Designing a minibinder for a nuclear transport factor 2 family protein

The target, a nuclear transport factor 2 family protein from Alteromonadales: MSLTAATQTSLCNQFVDLYARLNRSNITELGSLYDNDVEFIDPLHHISGLNSLTTYFENLYANVKSIQFEIHHQVELSNEAFLYWTMLLEHPKLNRGEPIEVSGHTHLRFAHKIHYHRDYFDSGQMLYQHLPMLGSAIRYINSKVGQ

The starting binder, 68 residues long: MSEEERKFREKFESVTEPDEQMFNLFYQVYKRSEDADDFLTQIEGYGDILGAPEEYESIGKKMRKLLR

This is the structural model for those sequences.
Amino acid sequence: MSLTAATQTSLCNQFVDLYARLNRSNITELGSLYDNDVEFIDPLHHISGLNSLTTYFENLYANVKSIQFEIHHQVELSNEAFLYWTMLLEHPKLNRGEPIEVSGHTHLRFAHKIHYHRDYFDSGQMLYQHLPMLGSAIRYINSKVGQ
Amino acid sequence: MSEEERKFREKFESVTEPDEQMFNLFYQVYKRSEDADDFLTQIEGYGDILGAPEEYESIGKKMRKLLR
């Protein structure tokens, strides 16, 4: 019998599975995905290290009503992956408590665990598009471009 | 740059260090808010989703006072 290599769900699939069920009571499970020295970057943040990342997620999930991700497409290579998603974010003080929808994608780089995570999304979609007057103008421009 | 935006920037920079991303967010919220209390409520919500609730609340309260 050869050494039993643990046949396991790929790291990319483990990432998708965790993010689908992430909530305020299981944030420490991020340690199953991320290296201690991970760099986590999005248009609004740059977070270095698993401890800082865990604290960031703990605060985020404690303060919002809900965050849900739907992964539409994933491309996995040997040591990196690309995931394309829609996020629904609910906060009682924003958008009259209605969901804020943000589309984006994530670039992961890893060996056994993720050491690089970068989100790409339109910060205007997250921060401004749901505001009454600005949101209407953005939607009008987008509809004309999509013609 | 509009005179309204310039005056808002002066107030913003009087209560915190220059920060273009935060300024742009605060100014956009200001323009769409019903009043200073509504402004602060929305700023608190943004602080929560951006992972900096104490900082946004603190600066937001100072701005609300200047906007009244």

The target's site combines hydrophobic residues, including Leu44, Leu89, Leu94, Leu127, Tyr128 and Leu131, with polar ones such as His45, Asn59, Asn63, His91 and Lys93. The binder meets it mainly through its second and third helices. All structures and outcomes here are computed rather than measured. Each trial alters the parent sequence, meaning the best binder so far.

What happens when Arg32Phe in the second helix is combined with Asp48Leu in the third?

The modelled interaction gets much weaker. In the parent sequence, Arg32 rests against the target's Leu131, while Asp48 touches the target's Asn63 and hydrogen-bonds to its His91. With both charges replaced by hydrophobic groups, the binder cannot be placed reliably. This trial cannot separate the two swaps.

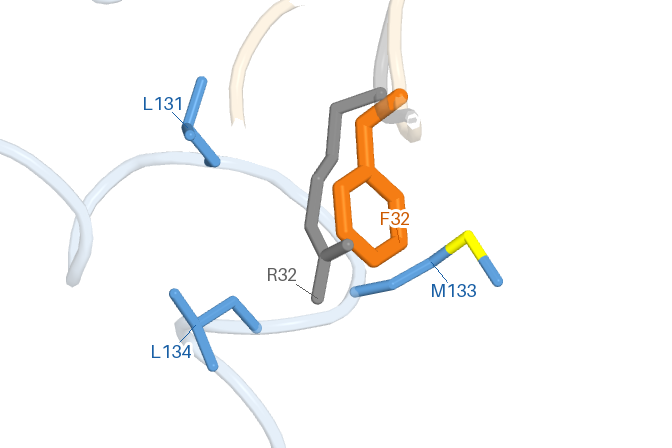
Arg32Phe, overlaid on the parent pose near target Leu131, Met133 and Leu134, with the old side chain gray, the new one orange and target residues blue. These views use one predicted model apiece and draw its polar contacts as dashes; the discussion ignores those that don't recur across predictions.

How does Gly51Met, in the loop after the third helix, fare?

This variant is predicted to bind more weakly. Glycine only grazes the target's Tyr56, whereas methionine lies against its His45, Tyr56, Asn59 and Leu60. However, binder Tyr46 loses its hydrogen bond to target His130, so the added bulk may disturb the fit elsewhere.

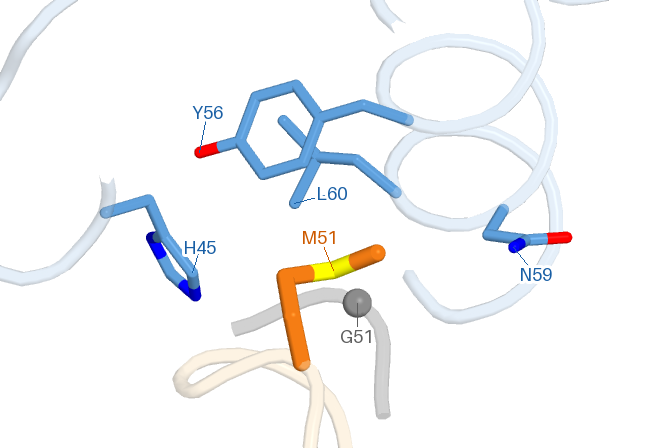
Gly51Met with target His45, Tyr56, Asn59 and Leu60.

What does Ile49Trp do in the third helix?

Predicted binding becomes far weaker. Isoleucine nestles among the target's Leu89, His91 and Leu94, and with tryptophan no dependable arrangement emerges. The double ring is probably too large for this mostly hydrophobic pocket.

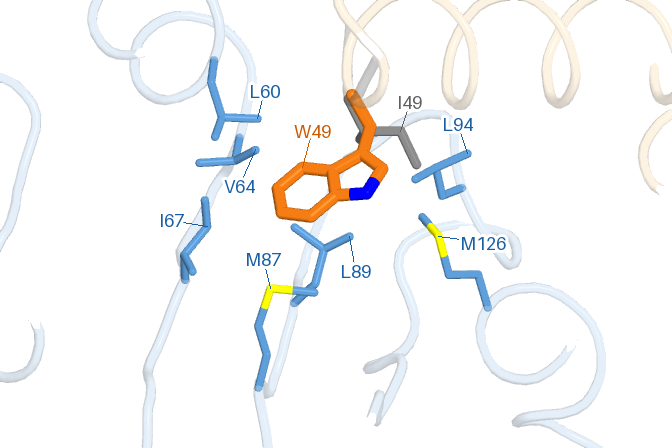
Ile49Trp with target residues including Val64, Leu89 and Leu94.

What follows from Asp48Asn?

The modelled interaction is much weaker, and the binder's position becomes uncertain. Asparagine is about the size of aspartate but has no charge, which suggests that the carboxylate matters for the hydrogen bond to the target's His91.

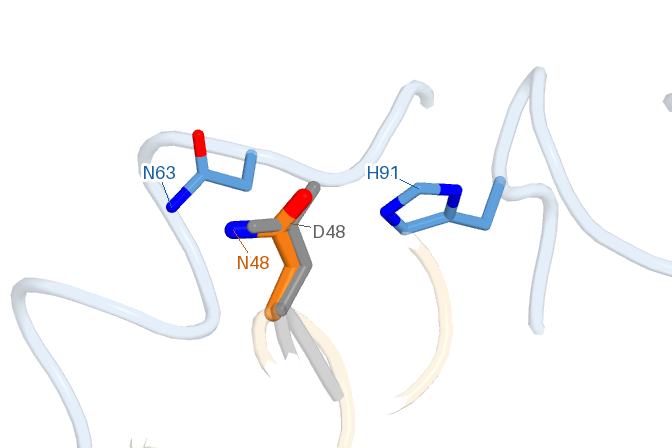
Asp48Asn with target Asn63 and His91.

How do Gln42Tyr and Asp48Met, both in the third helix, act together?

The variant is predicted to bind far more weakly. Gln42 only skims the target's Lys93, Leu94 and Leu131, and methionine cannot reproduce aspartate's bond to its His91. No trustworthy complex results. Losing Asp48 is a plausible cause, though tyrosine may contribute.

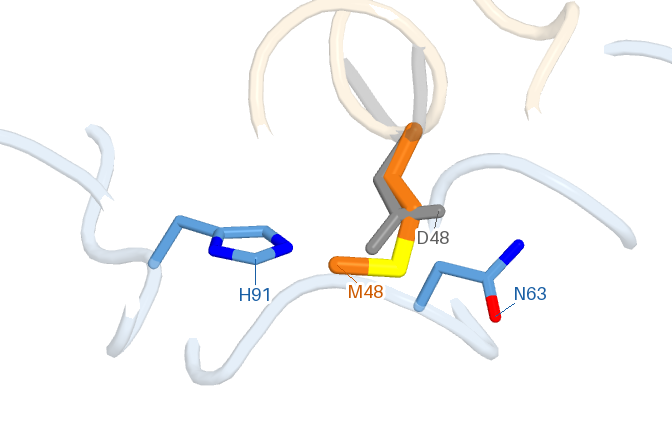
Asp48Met, overlaid on the parent pose, with target Asn63 and His91.

What is the effect of Asp48Glu?

The modelled interaction gets weaker, though less severely than with asparagine. Again the binder has no reliable placement. Keeping the negative charge seems to help, but the extra carbon may misalign it with the target's His91.

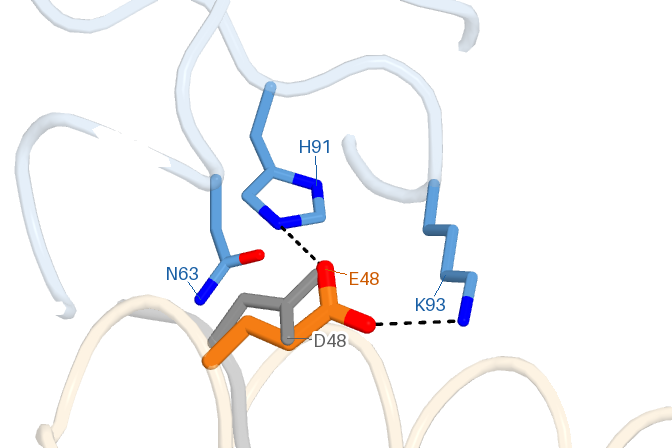
Asp48Glu with target Asn63, His91 and Lys93.

How does the binder respond to Leu25His in its second helix?

It is predicted to bind more weakly. Leucine sits against the target's Leu127 and Tyr128, with a backbone hydrogen bond to the latter. The more polar histidine meets target Leu44 and Leu127 but gives up Tyr128, and probably suits this hydrophobic patch less well. Binder Glu34 gains a salt bridge to target Arg96, while binder Tyr46 loses its bond to target His130 and binder Ile49 its contact with target His91.

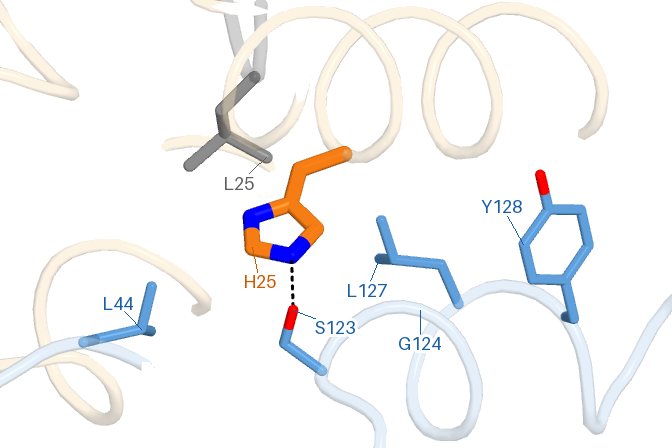
Leu25His with target Leu44, Leu127 and Tyr128.

What comes of Glu44Arg in the third helix?

Weaker binding is predicted. Glutamate forms a salt bridge with the target's Lys93, and arginine would put two positive charges together. Repulsion is a likely explanation, although the variant's placement is too uncertain to show it.

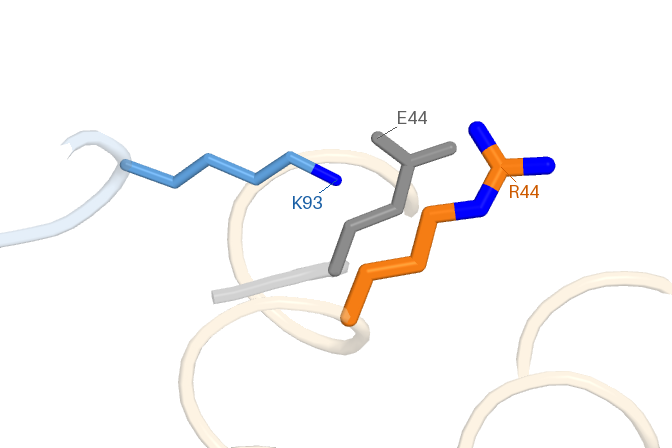
Glu44Arg with target Lys93.

What does Arg32Asn change?

The modelled interaction gets stronger, and the swap enters the parent sequence. Asparagine keeps arginine's contact with the target's Leu131 and adds its Pro132. A short, neutral side chain may settle against this nonpolar stretch more easily than a long, charged one.

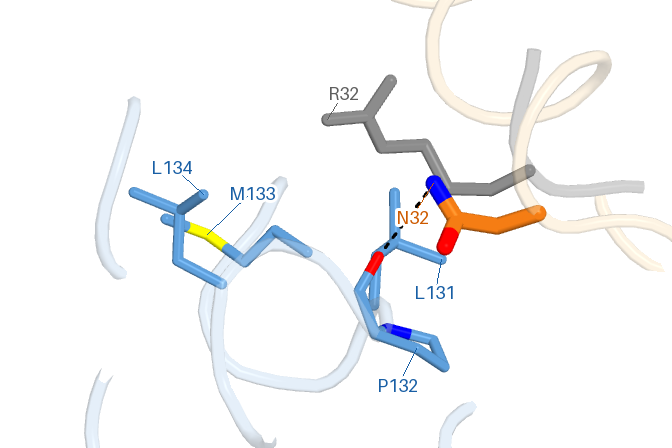
Arg32Asn with target Leu131, Pro132, Met133 and Leu134.

What happens with Gln28Asn in the second helix and Ser33Val in the following loop?

The binder is predicted to bind more tightly, so both swaps are carried forward. Asn28 keeps glutamine's contact with the target's Tyr128 and adds its Leu134, while neither residue at binder position 33 touches the target consistently. Binder Asn32 now meets target Met133 and hydrogen-bonds to its backbone, though binder Tyr46 stops packing against target His130. Neither swap can be credited alone.

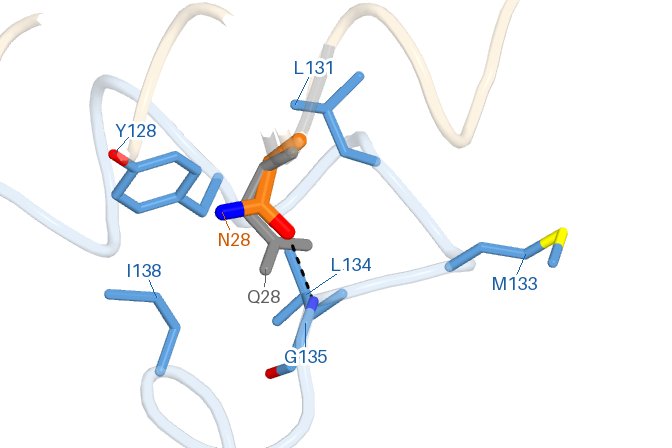
Gln28Asn with target residues including Tyr128, Met133 and Leu134.

How does Val29Ile, in the second helix, turn out?

The modelled interaction becomes much weaker. Isoleucine adds just one carbon, and both side chains merely brush the target's Leu131. The contacts do not explain the result.

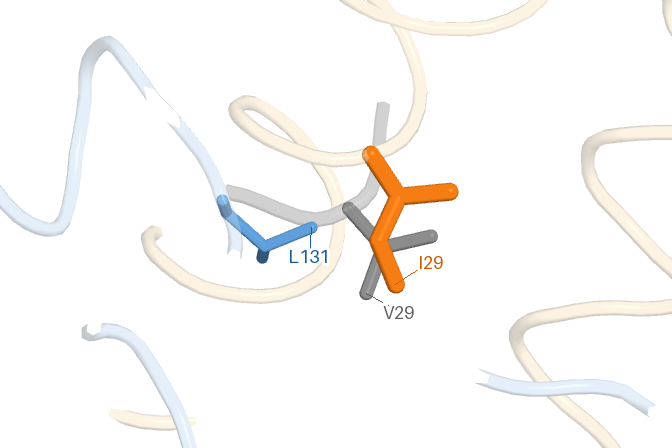
Val29Ile with target Leu131.

What does Gln42Leu bring?

Predicted binding is essentially unchanged, and the parent sequence keeps glutamine. Leucine likewise only skims the target's Lys93 and Leu94. Binder Ile49 gains contact with target Met126 while binder Tyr46 loses its bond to target His130, changes that may offset each other.

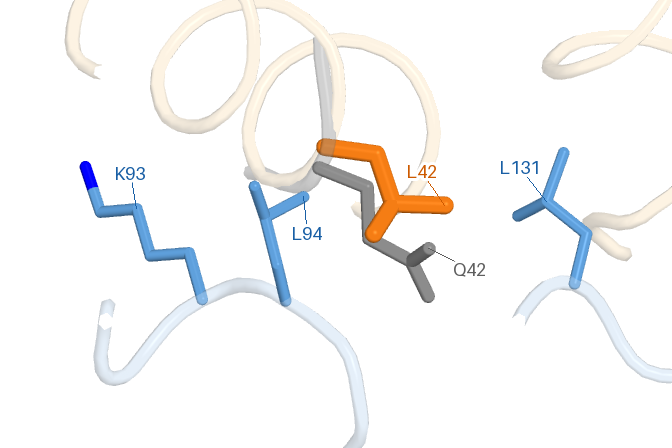
Gln42Leu with target Lys93, Leu94 and Leu131.

What is the result of Asn28Gly?

The modelled interaction stays about level, so asparagine remains. Glycine gives up packing against the target's Tyr128 and Leu134 and only grazes its Leu131 and Met133. Binder Glu5 gains hydrogen bonding to target Ser136, and binder Tyr27 meets target Gly135, perhaps compensating.

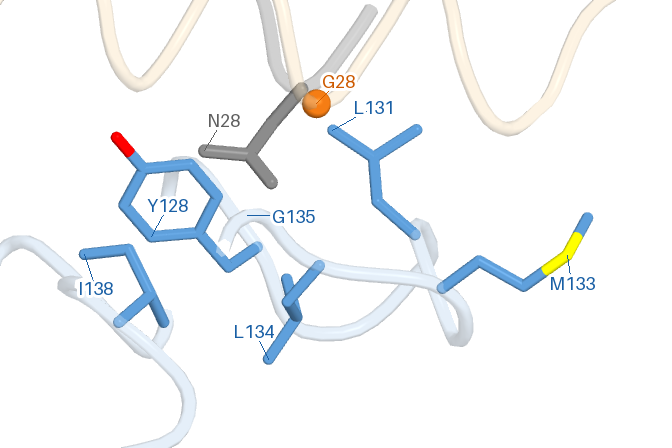
Asn28Gly with target residues including Tyr128, Leu134 and Gly135.

How does Asn32Phe affect the design?

It is predicted to bind much more weakly. Asparagine touches the target's Leu131 and Met133 and bonds to the Met133 backbone, whereas phenylalanine finds no lasting contact. The binder shifts, its Leu25 and Asn28 losing target Tyr128 as its Asp35 and Asp38 pick up target Arg96. The rigid ring apparently does not fit the earlier arrangement.

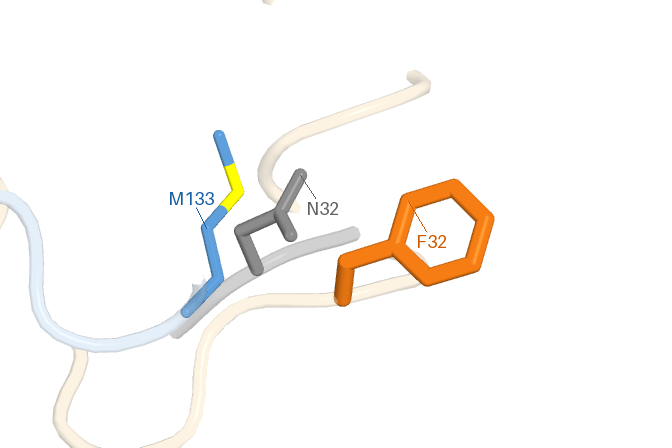
Asn32Phe with target Met133, the parent binder overlaid on the variant's pose.

What about Gln42Ile?

Tighter binding is predicted, and the swap joins the parent sequence. Isoleucine packs against the target's Leu94 and Leu131, which glutamine hardly reaches. Binder Leu25 and Leu50 gain packing against target Leu127 and His45, respectively, although hydrogen bonds to target Tyr128, His130 and Met133 are lost. Since leucine brings no gain here, isoleucine's branching near the backbone probably matters as well as its hydrophobicity.

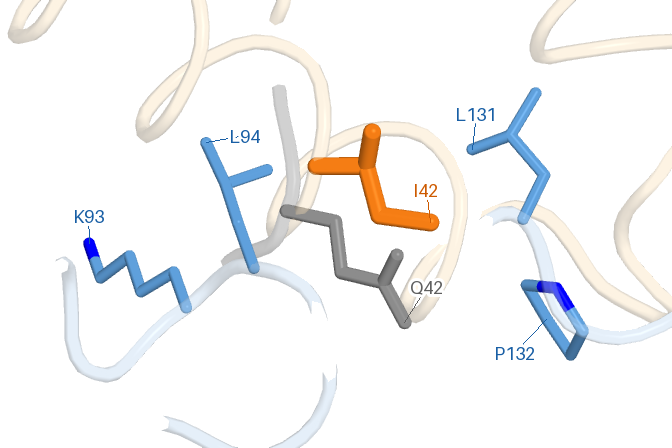
Gln42Ile with target Lys93, Leu94, Leu131 and Pro132.

Where does Gly51Tyr lead?

The modelled interaction gets far weaker. In the current parent sequence, glycine's backbone hydrogen-bonds to the target's Asn59. Tyrosine trades that bond for packing against target Tyr56 and Asn59. Despite some new contacts elsewhere, binder Gln21, Ile42 and Ile49 lose target Leu44, Leu94 and His91, respectively. As with methionine, bulk here seems to unsettle the wider interface.

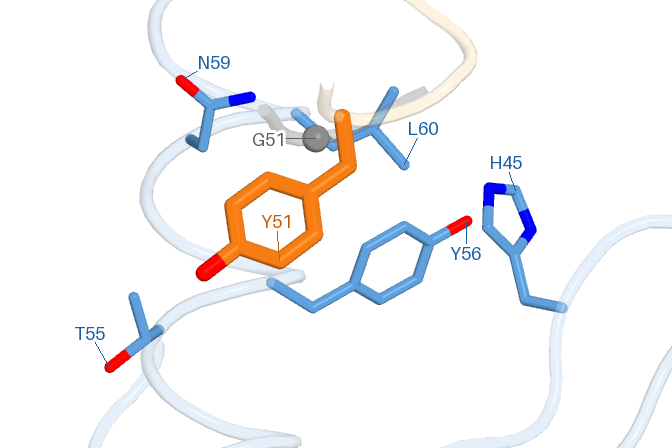
Gly51Tyr with target His45, Tyr56, Asn59 and Leu60.

What happens when Val29Leu accompanies Leu50Ala, at the end of the third helix?

This variant is predicted to bind much more weakly. Leu29 lacks even valine's faint contact with the target's Leu131. Ala50 keeps the backbone hydrogen bond to target His45 but loses leucine's packing against target Leu44 and His45. New hydrogen bonds to target Pro43 and Tyr56 appear, while binder Ile49 loses target His91. Either swap could be responsible, especially as Val29Ile alone is so costly.

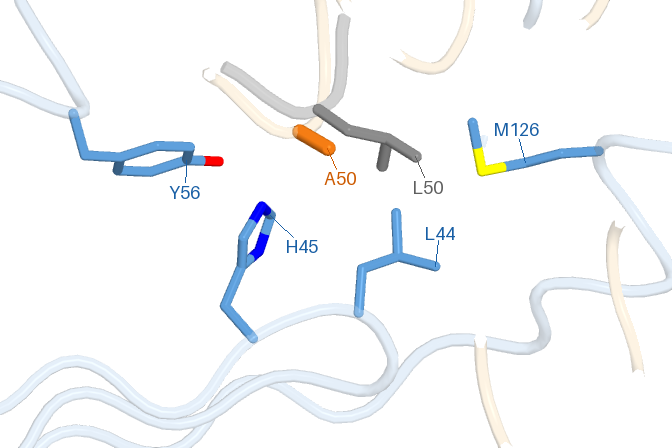
Leu50Ala with target Leu44, His45, Tyr56 and Met126.

The best design carries Gln28Asn, Arg32Asn, Ser33Val and Gln42Ile. Its interface is modelled with confidence, and it is predicted to bind far more tightly than the starting binder.

Its sequence: MSEEERKFREKFESVTEPDEQMFNLFYNVYKNVEDADDFLTIIEGYGDILGAPEEYESIGKKMRKLLR

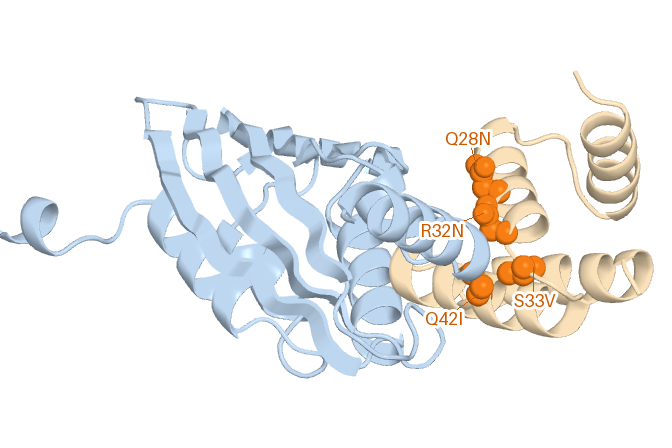
The final complex, with the target pale blue, the binder pale orange and side chains that differ from the start as orange spheres.

Against this target, the predictions favor closely fitted hydrophobic side chains supported by specific polar contacts. On the binder's third helix, that means Ile42 against target Leu94 and Leu131, Tyr46 against target Leu94 and Leu127, Ile49 beside target Val64 and Leu89, and probably Leu50 against target Leu44 and His45. They also favor two acids, Glu44 for the target's Lys93 and Asp48 for its His91. On the second helix, they favor Leu25 against target Leu127 and Tyr128, and a small, neutral Asn32 beside target Leu131 and Met133, while binder position 28 is more tolerant.

The changes to avoid in the binder are replacing Asp48, reversing the charge at 44, putting histidine at 25, enlarging Val29, placing large aromatic rings at 32 or 49, and adding bulk at Gly51.